# Reshaping a minibinder against an archaeal beta-propeller protein

Our target was a PQQ-binding-like beta-propeller repeat protein from Archaea, possibly just one domain of it.

Target sequence: MCSSIAIHFPNLQLSYSYNGLLFRRDWRTNESIRSSVNIKPNYFIEFAHDNNNLYIATWEEILAIDVKRDNSIWNTKLKRIMFNHPDFQLVSDSKGLRKLILAENNTMMFINPKNGKFLKLI

The site lay mostly on strands, with hydrophobic V91, I101, M108, F110 and I122 alongside polar D87, Q89 and K120. Nearby loops supplied N105 and N106. We began with a helical minibinder of 79 residues.

Starting sequence: SRTISRFVRRRKREIVELAESGRISLREAEFDYRFFRAAREDLRDFLGDPNARKAYRLADELIRYLEELVERLKREGRN

Folding the sequences together gives this model.
């Protein structure tokens, strides 16, 4: 059966099932509605987040969602298709600037979480 | 979750297994060496993050292993 992943933000919970459906639960009211953001169905999806945004990596793209507004901020097509389940993490550098890192076998990508632009590919 | 330290740990395990079973070529070992040197360099800016710091240390270990592996493969004439 589909497994789900729950991500907790200050006033709501986001949950995702493998069929591409993202749900929003306002935990004060316990009401759940489907997010207006569409995510293509995929065999694997990875998540990272900060306090305001959800970042999603699929086999062919990365996207960012403004959680409060329930809308897409940016969509970036990957420079190559991911064939294996990647590792995906948000990190902060020594200056406090955040970067997304997406890694698979022989590839490591650094992405600007504000605009989705590639900073480096190795 | 699927962190960068998990990535490096998995790659280290895979590379060691290939090397110990004789299934890695000199060309492949040299590529992996260059890749993880670049990755270690790029991870230096993120050492405040525990997972990135662990990834840095694991990459450093793997680089040292690969240095020795590359030298061994050169002596044996493998390609």
């Amino acid at each position: 059966m589909c497994s789900s992943i729950a991500i907790h933000f200050p006033n709501l919970q986001l949950s995702y099932s493998y069929n591409g459906l993202l749900f929003r639960r306002d935990w004060r009211t316990n009401e759940s509605i489907r997010s207006s953001v569409n995510i293509k169905p995929n065999y694997f999806i990875e998540f990272a987040h900060d306090n305001n945004n959800l970042y999603i990596a699929t086999w062919e793209e990365i996207l960012a969602i403004d959680v409060k507004r329930d809308n897409s901020i940016w969509n970036t097509k990957l420079k190559r298709i991911m064939f294996n389940h990647p590792d995906f993490q948000l990190v902060s550098d020594s200056k406090g600037l955040r970067k997304l890192i997406l890694a698979e076998n022989n590839t490591m990508m650094f992405i600007n979480p504000k605009n989705g632009k590639f900073l480096k590919l190795i | 979750s699927r962190t960068i330290s998990r990535f490096v740990r998995r790659r280290k395990r895979e590379i060691v297994e290939l090397a110990e079973s004789g299934r890695i070529s000199l060309r492949e070992a040299e590529f992996d060496y260059r890749f993880f040197r670049a990755a270690r360099e790029d991870l230096r800016d993120f050492l405040g993050d525990p997972n990135a710091r662990k990834a840095y240390r694991l990459a450093d270990e793997l680089i040292r292993y690969l240095e020795e592996l590359v030298e061994r493969l050169k002596r044996e004439g493998r390609n």

Every structure and outcome here was computed, not measured in an assay. At each step, a script made substitutions in the reference, meaning the best binder so far.

## Step 1: A38G

On a quick pass, A38G seemed to hurt predicted binding. In the binder's second helix, A38 had rested against the target's I122, and the variant could not be placed reliably. Glycine removes that methyl group and loosens helices, either of which might have mattered. The starting design remained the reference.

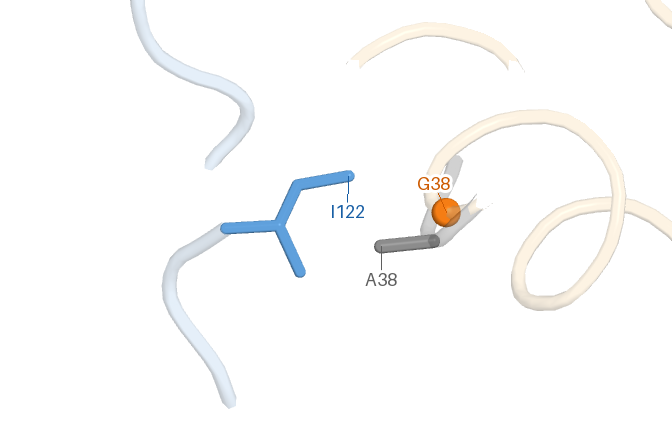
A38G beside the target's I122, with the old side chain gray, the new one orange and target residues blue. Throughout, dashed lines are the polar contacts of just the one model drawn; the text counts only contacts that most of the models share.

## Step 2: I4A+F31P

Against the reference, I4A+F31P lost heavily on predicted affinity and was dropped. In the binder's first helix, I4 had touched the target's Q89 and I101; in its second, F31 had met the target's N106. No trustworthy complex emerged. Alanine sheds hydrophobic surface and proline disrupts helices, so either could have been responsible.

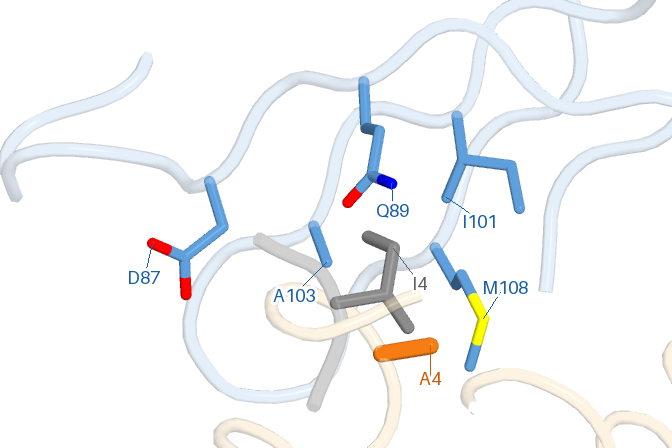
I4A near the target's Q89 and I101.

## Step 3: L43V

Our model estimated that L43V greatly diminished binding, and it was discarded. L43, in the second helix, had only grazed the target's I101, which hardly explains the loss of a dependable binding mode. Perhaps the shorter, beta-branched valine unsettled the binder's own fold.

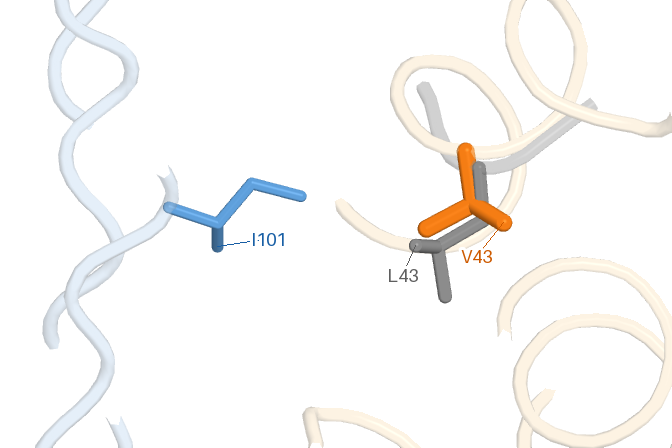
L43V beside the target's I101.

## Step 4: F35L

With F35L, predicted binding went down sharply, so phenylalanine stayed. From the second helix, its ring had spanned the target's N106, T107 and I122. The variant's placement was uncertain, but leucine is also hydrophobic, suggesting that this patch needed the ring's breadth.

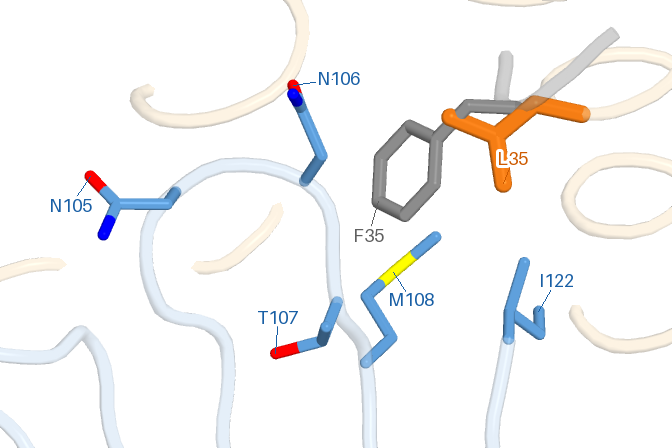
F35L among the target's N106, T107 and I122.

## Step 5: R6H

R6H strengthened predicted binding and became the reference. Both arginine and histidine, here in the first helix, merely brushed the target's D87. Elsewhere, the binder's F35 gained contact with the target's M108, while the binder's R2 lost its salt bridge to the target's E46. These shifts offered no clear explanation.

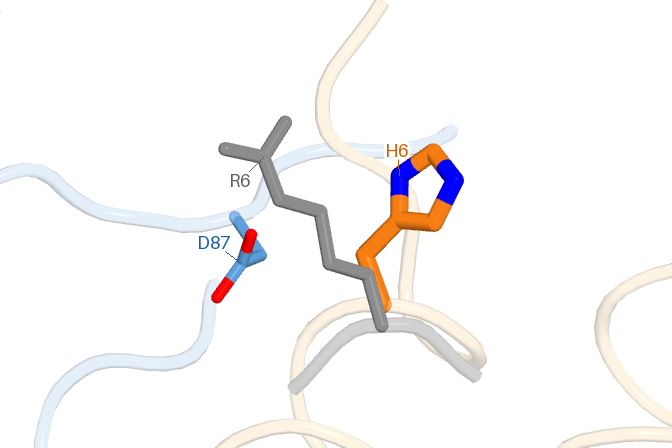
R6H beside the target's D87.

## Step 6: F7L+A39D

At first look, F7L+A39D seemed to hurt modelled binding badly, and we kept neither. The first helix's F7 had lain across the target's D87, A103, E104, N105 and M108, and the second helix's A39 had also touched M108. The variant found no convincing position. Losing the ring or putting a charge against methionine could each have been costly.

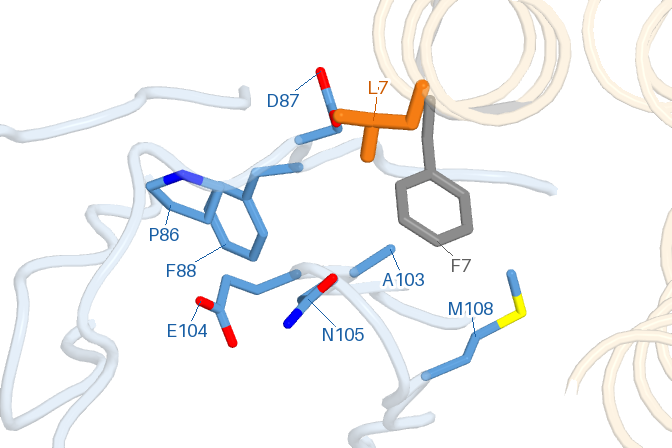
F7L near the target's A103 and M108, with the variant laid onto the earlier design's pose.

## Step 7: T3G

The T3G variant won on predicted affinity and took over as the reference. In the binder's opening loop, threonine had leaned on the target's Q89, whereas glycine only skimmed Q89 and D87. The binder's H6 now sat against D87 and hydrogen-bonded to it. Its R2 regained the salt bridge to the target's E46, though it lost other contacts with E46 and H85. Glycine's flexibility may have let these neighbors resettle.

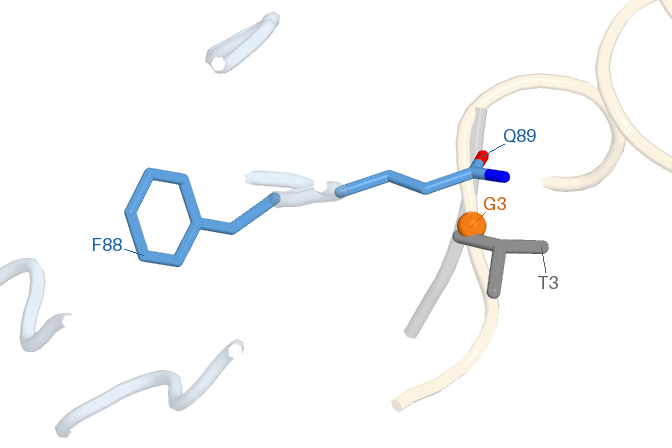
T3G near the target's F88 and Q89.

## Step 8: F7Y

Our model estimated that F7Y left binding about the same, so the reference stood. Tyrosine preserved the ring's contacts and the backbone hydrogen bond to the target's D87, adding a hydrogen bond to the backbone of the target's N105. That bond may simply have replaced one to water.

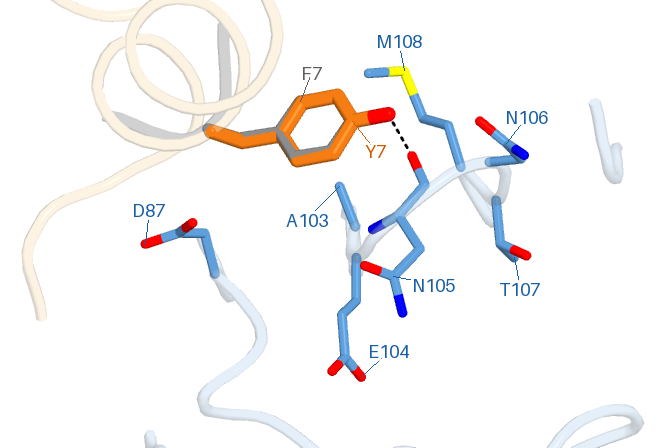
F7Y among the target's D87, A103, N105 and M108.

## Step 9: F7N+F35T

For F7N+F35T, computed binding fell steeply, and the pair was dropped. The binder's N7 hydrogen-bonded to the backbone of the target's N105 but no longer reached M108. Its T35 hydrogen-bonded to the target's N106 but gave up T107 and I122. Neighbors also shifted, with the binder's R11 losing its bond to the N105 backbone. New polar contacts apparently could not replace the aromatic surface, though the substitutions were not tested separately.

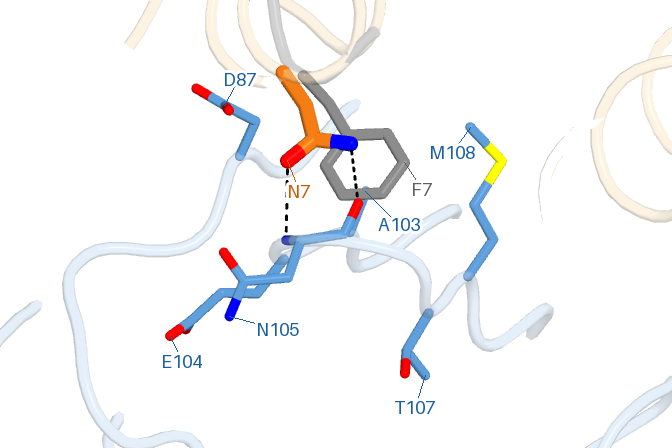
F7N near the target's D87, N105 and M108.

## Step 10: I4M+F7Y

I4M+F7Y strengthened predicted binding, and both entered the reference. Methionine kept isoleucine's contact with the target's I101 and its backbone hydrogen bond to Q89, while trading packing against Q89 for D87 and A103. Tyrosine again bonded to the target's N105 backbone. The binder's D32 and D45 gained hydrogen bonds to the target's N106 and S94, respectively, although D45 also neared the like-charged D93.

Since F7Y alone had been neutral, the flexible methionine was the likelier cause, possibly in concert with tyrosine.

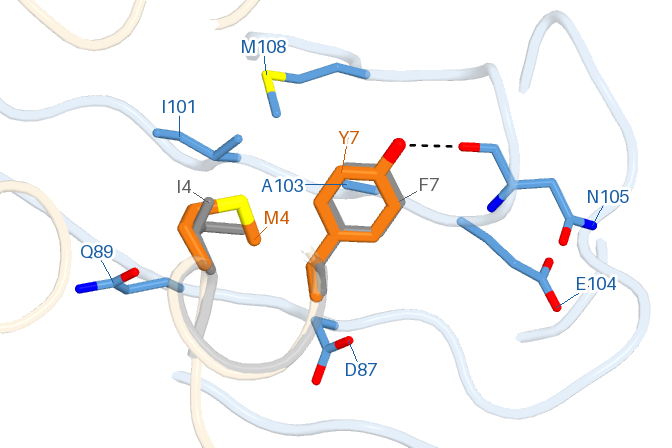
I4M+F7Y among the target's D87, I101, A103 and N105.

## Step 11: R11S+D49F

On a quick pass, R11S+D49F seemed very damaging to predicted binding and was set aside. From the first helix, R11 had hydrogen-bonded to the target's N105 backbone and N106. In a binder loop, D49 had bonded to the target's Q89 and touched V91. No reliable arrangement emerged. Serine lacks arginine's reach and phenylalanine lacks aspartate's hydrogen-bonding groups, so either might have contributed.

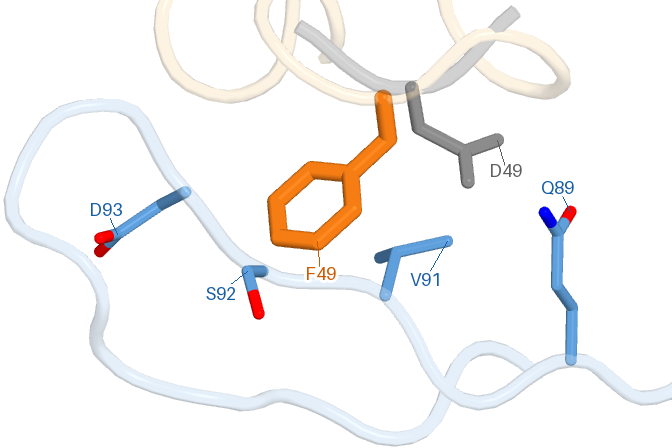
D49F near the target's Q89 and V91, with the variant laid onto the earlier design's pose.

## Step 12: N51D

Against the reference, N51D roughly tied on predicted affinity and was not adopted. The third helix's contact with the target's Q89 became fainter, while the binder's R2 recovered a backbone hydrogen bond with the target's F88. This position appeared to tolerate a negative charge.

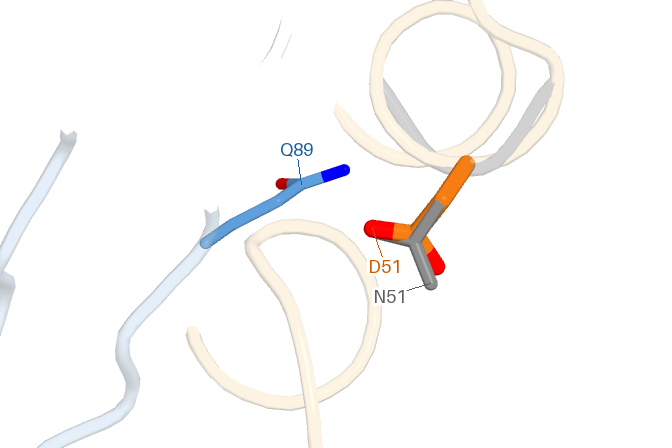
N51D beside the target's Q89.

## Step 13: S1L+D42P

Our model estimated that S1L+D42P severely diminished binding, leaving the reference in place. The binder's terminal S1 had hydrogen-bonded to the backbone of the target's F88. Its D42 had touched the target's F110 and formed a salt bridge with K120. The variant's position was unresolved. Proline would remove that bridge and strain the second helix, but leucine's share remained unknown.

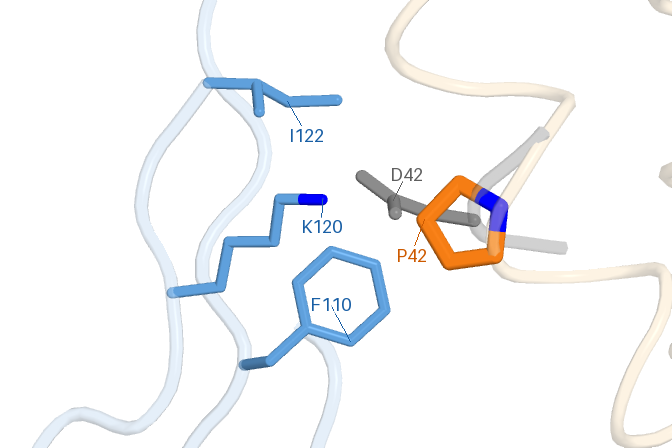
D42P near the target's F110 and K120, with the variant laid onto the earlier design's pose.

## Step 14: A38P

With A38P, predicted binding plunged, and alanine stayed. By now A38 made only glancing contact with the target's I122, yet the variant had no credible placement. Glycine had also fared poorly here, pointing to a need for a well-formed helix.

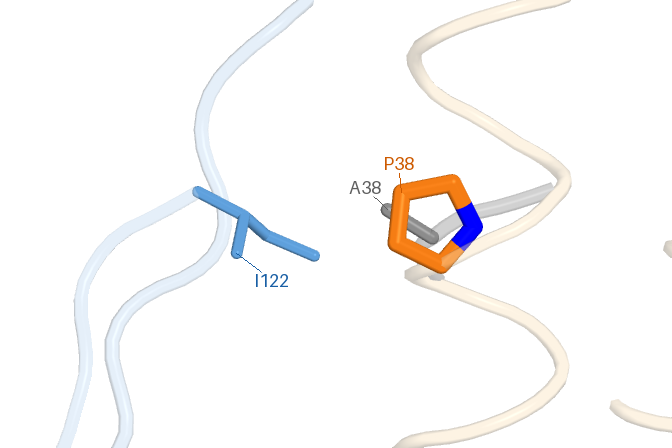
A38P beside the target's I122, with the variant laid onto the earlier design's pose.

## Step 15: F46W+A52Q

F46W+A52Q greatly weakened predicted binding and was discarded. The second helix's F46 had nestled among the target's V91, S92, D93, K99, I101 and F110, while the third helix's A52 scarcely reached the target's Q89. The resulting complex was uncertain. Tryptophan may have overfilled the pocket, although glutamine could not be ruled out.

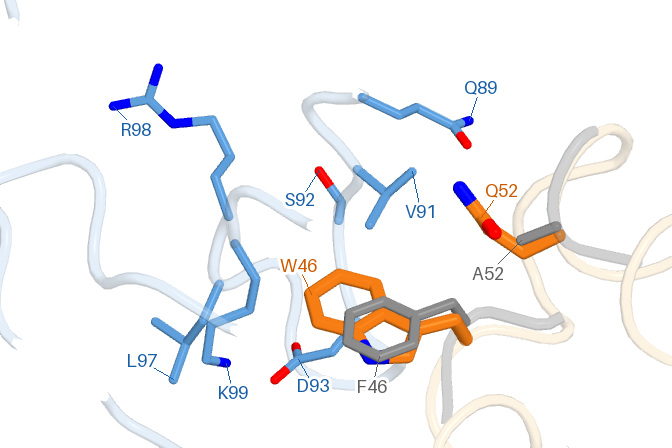
F46W+A52Q near the target's Q89, V91 and K99, with the variant laid onto the earlier design's pose.

## Step 16: M4Y

At first look, M4Y seemed to hurt computed binding severely, so methionine stayed. It had fitted against the target's D87, I101 and A103, whereas the tyrosine variant could not be positioned with confidence. A space that accepted isoleucine and methionine was probably too tight for a rigid ring.

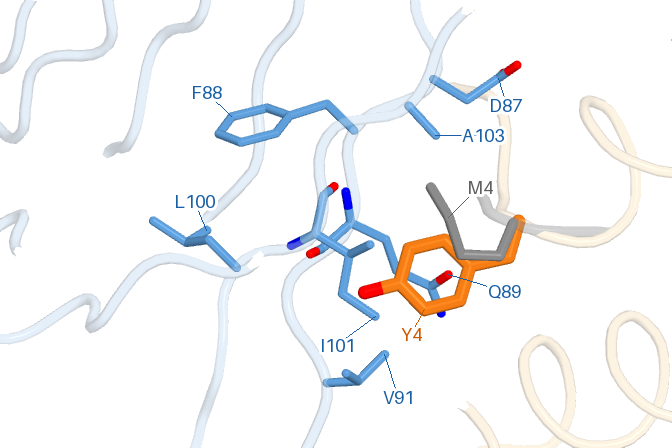
M4Y among the target's D87, I101 and A103, with the variant laid onto the earlier design's pose.

## Step 17: R11D

The R11D variant lost badly on predicted affinity and was dropped, with no dependable complex emerging. Aspartate is short and cannot donate arginine's hydrogen bonds to the target's N105 and N106. Serine, tried earlier alongside D49F, also lacked the reach, consistent with a need for a long donor.

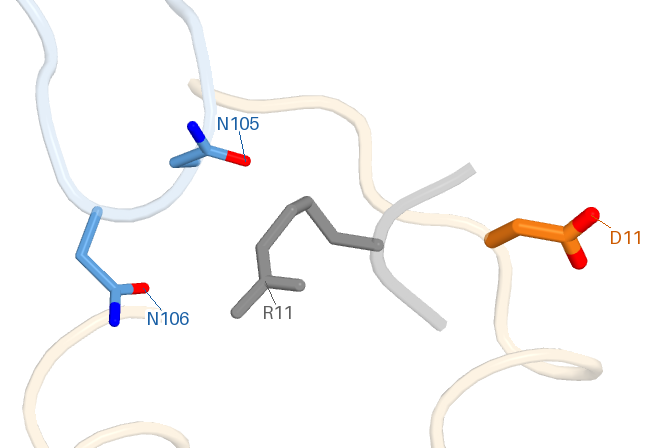
R11D near the target's N105 and N106, with the variant laid onto the earlier design's pose.

## What the target favored

The best design came from step 10 and carried T3G+I4M+R6H+F7Y. It was predicted to bind far better than the start, with a confidently modelled interface.

Final sequence: SRGMSHYVRRRKREIVELAESGRISLREAEFDYRFFRAAREDLRDFLGDPNARKAYRLADELIRYLEELVERLKREGRN

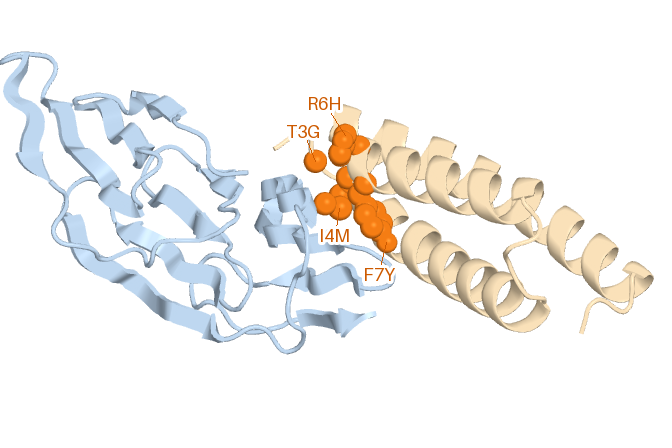
The final complex, with the target pale blue, the binder pale orange and side chains that differ from the start as orange spheres.

The predictions favored well-fitted hydrophobic side chains: methionine at binder position 4 against the target's I101 and A103, phenylalanine or tyrosine at 7 over A103 and M108, and phenylalanine at 35 beside I122. Phenylalanine at 46 filled the pocket by the target's V91 and F110, though its role was never isolated.

Around these, they favored glycine at binder position 3, histidine at 6 near the target's D87, and arginine at 11 reaching N105 and N106. The binder's D42 and D49 paired with the target's K120 and Q89, respectively, but were likewise changed only in combination.

The predictions argued against a smaller side chain at binder position 35, tyrosine at 4 and an acid at 11. They also disfavored glycine or proline at 38 and valine at 43, where even lightly contacting residues seemed to support the second helix.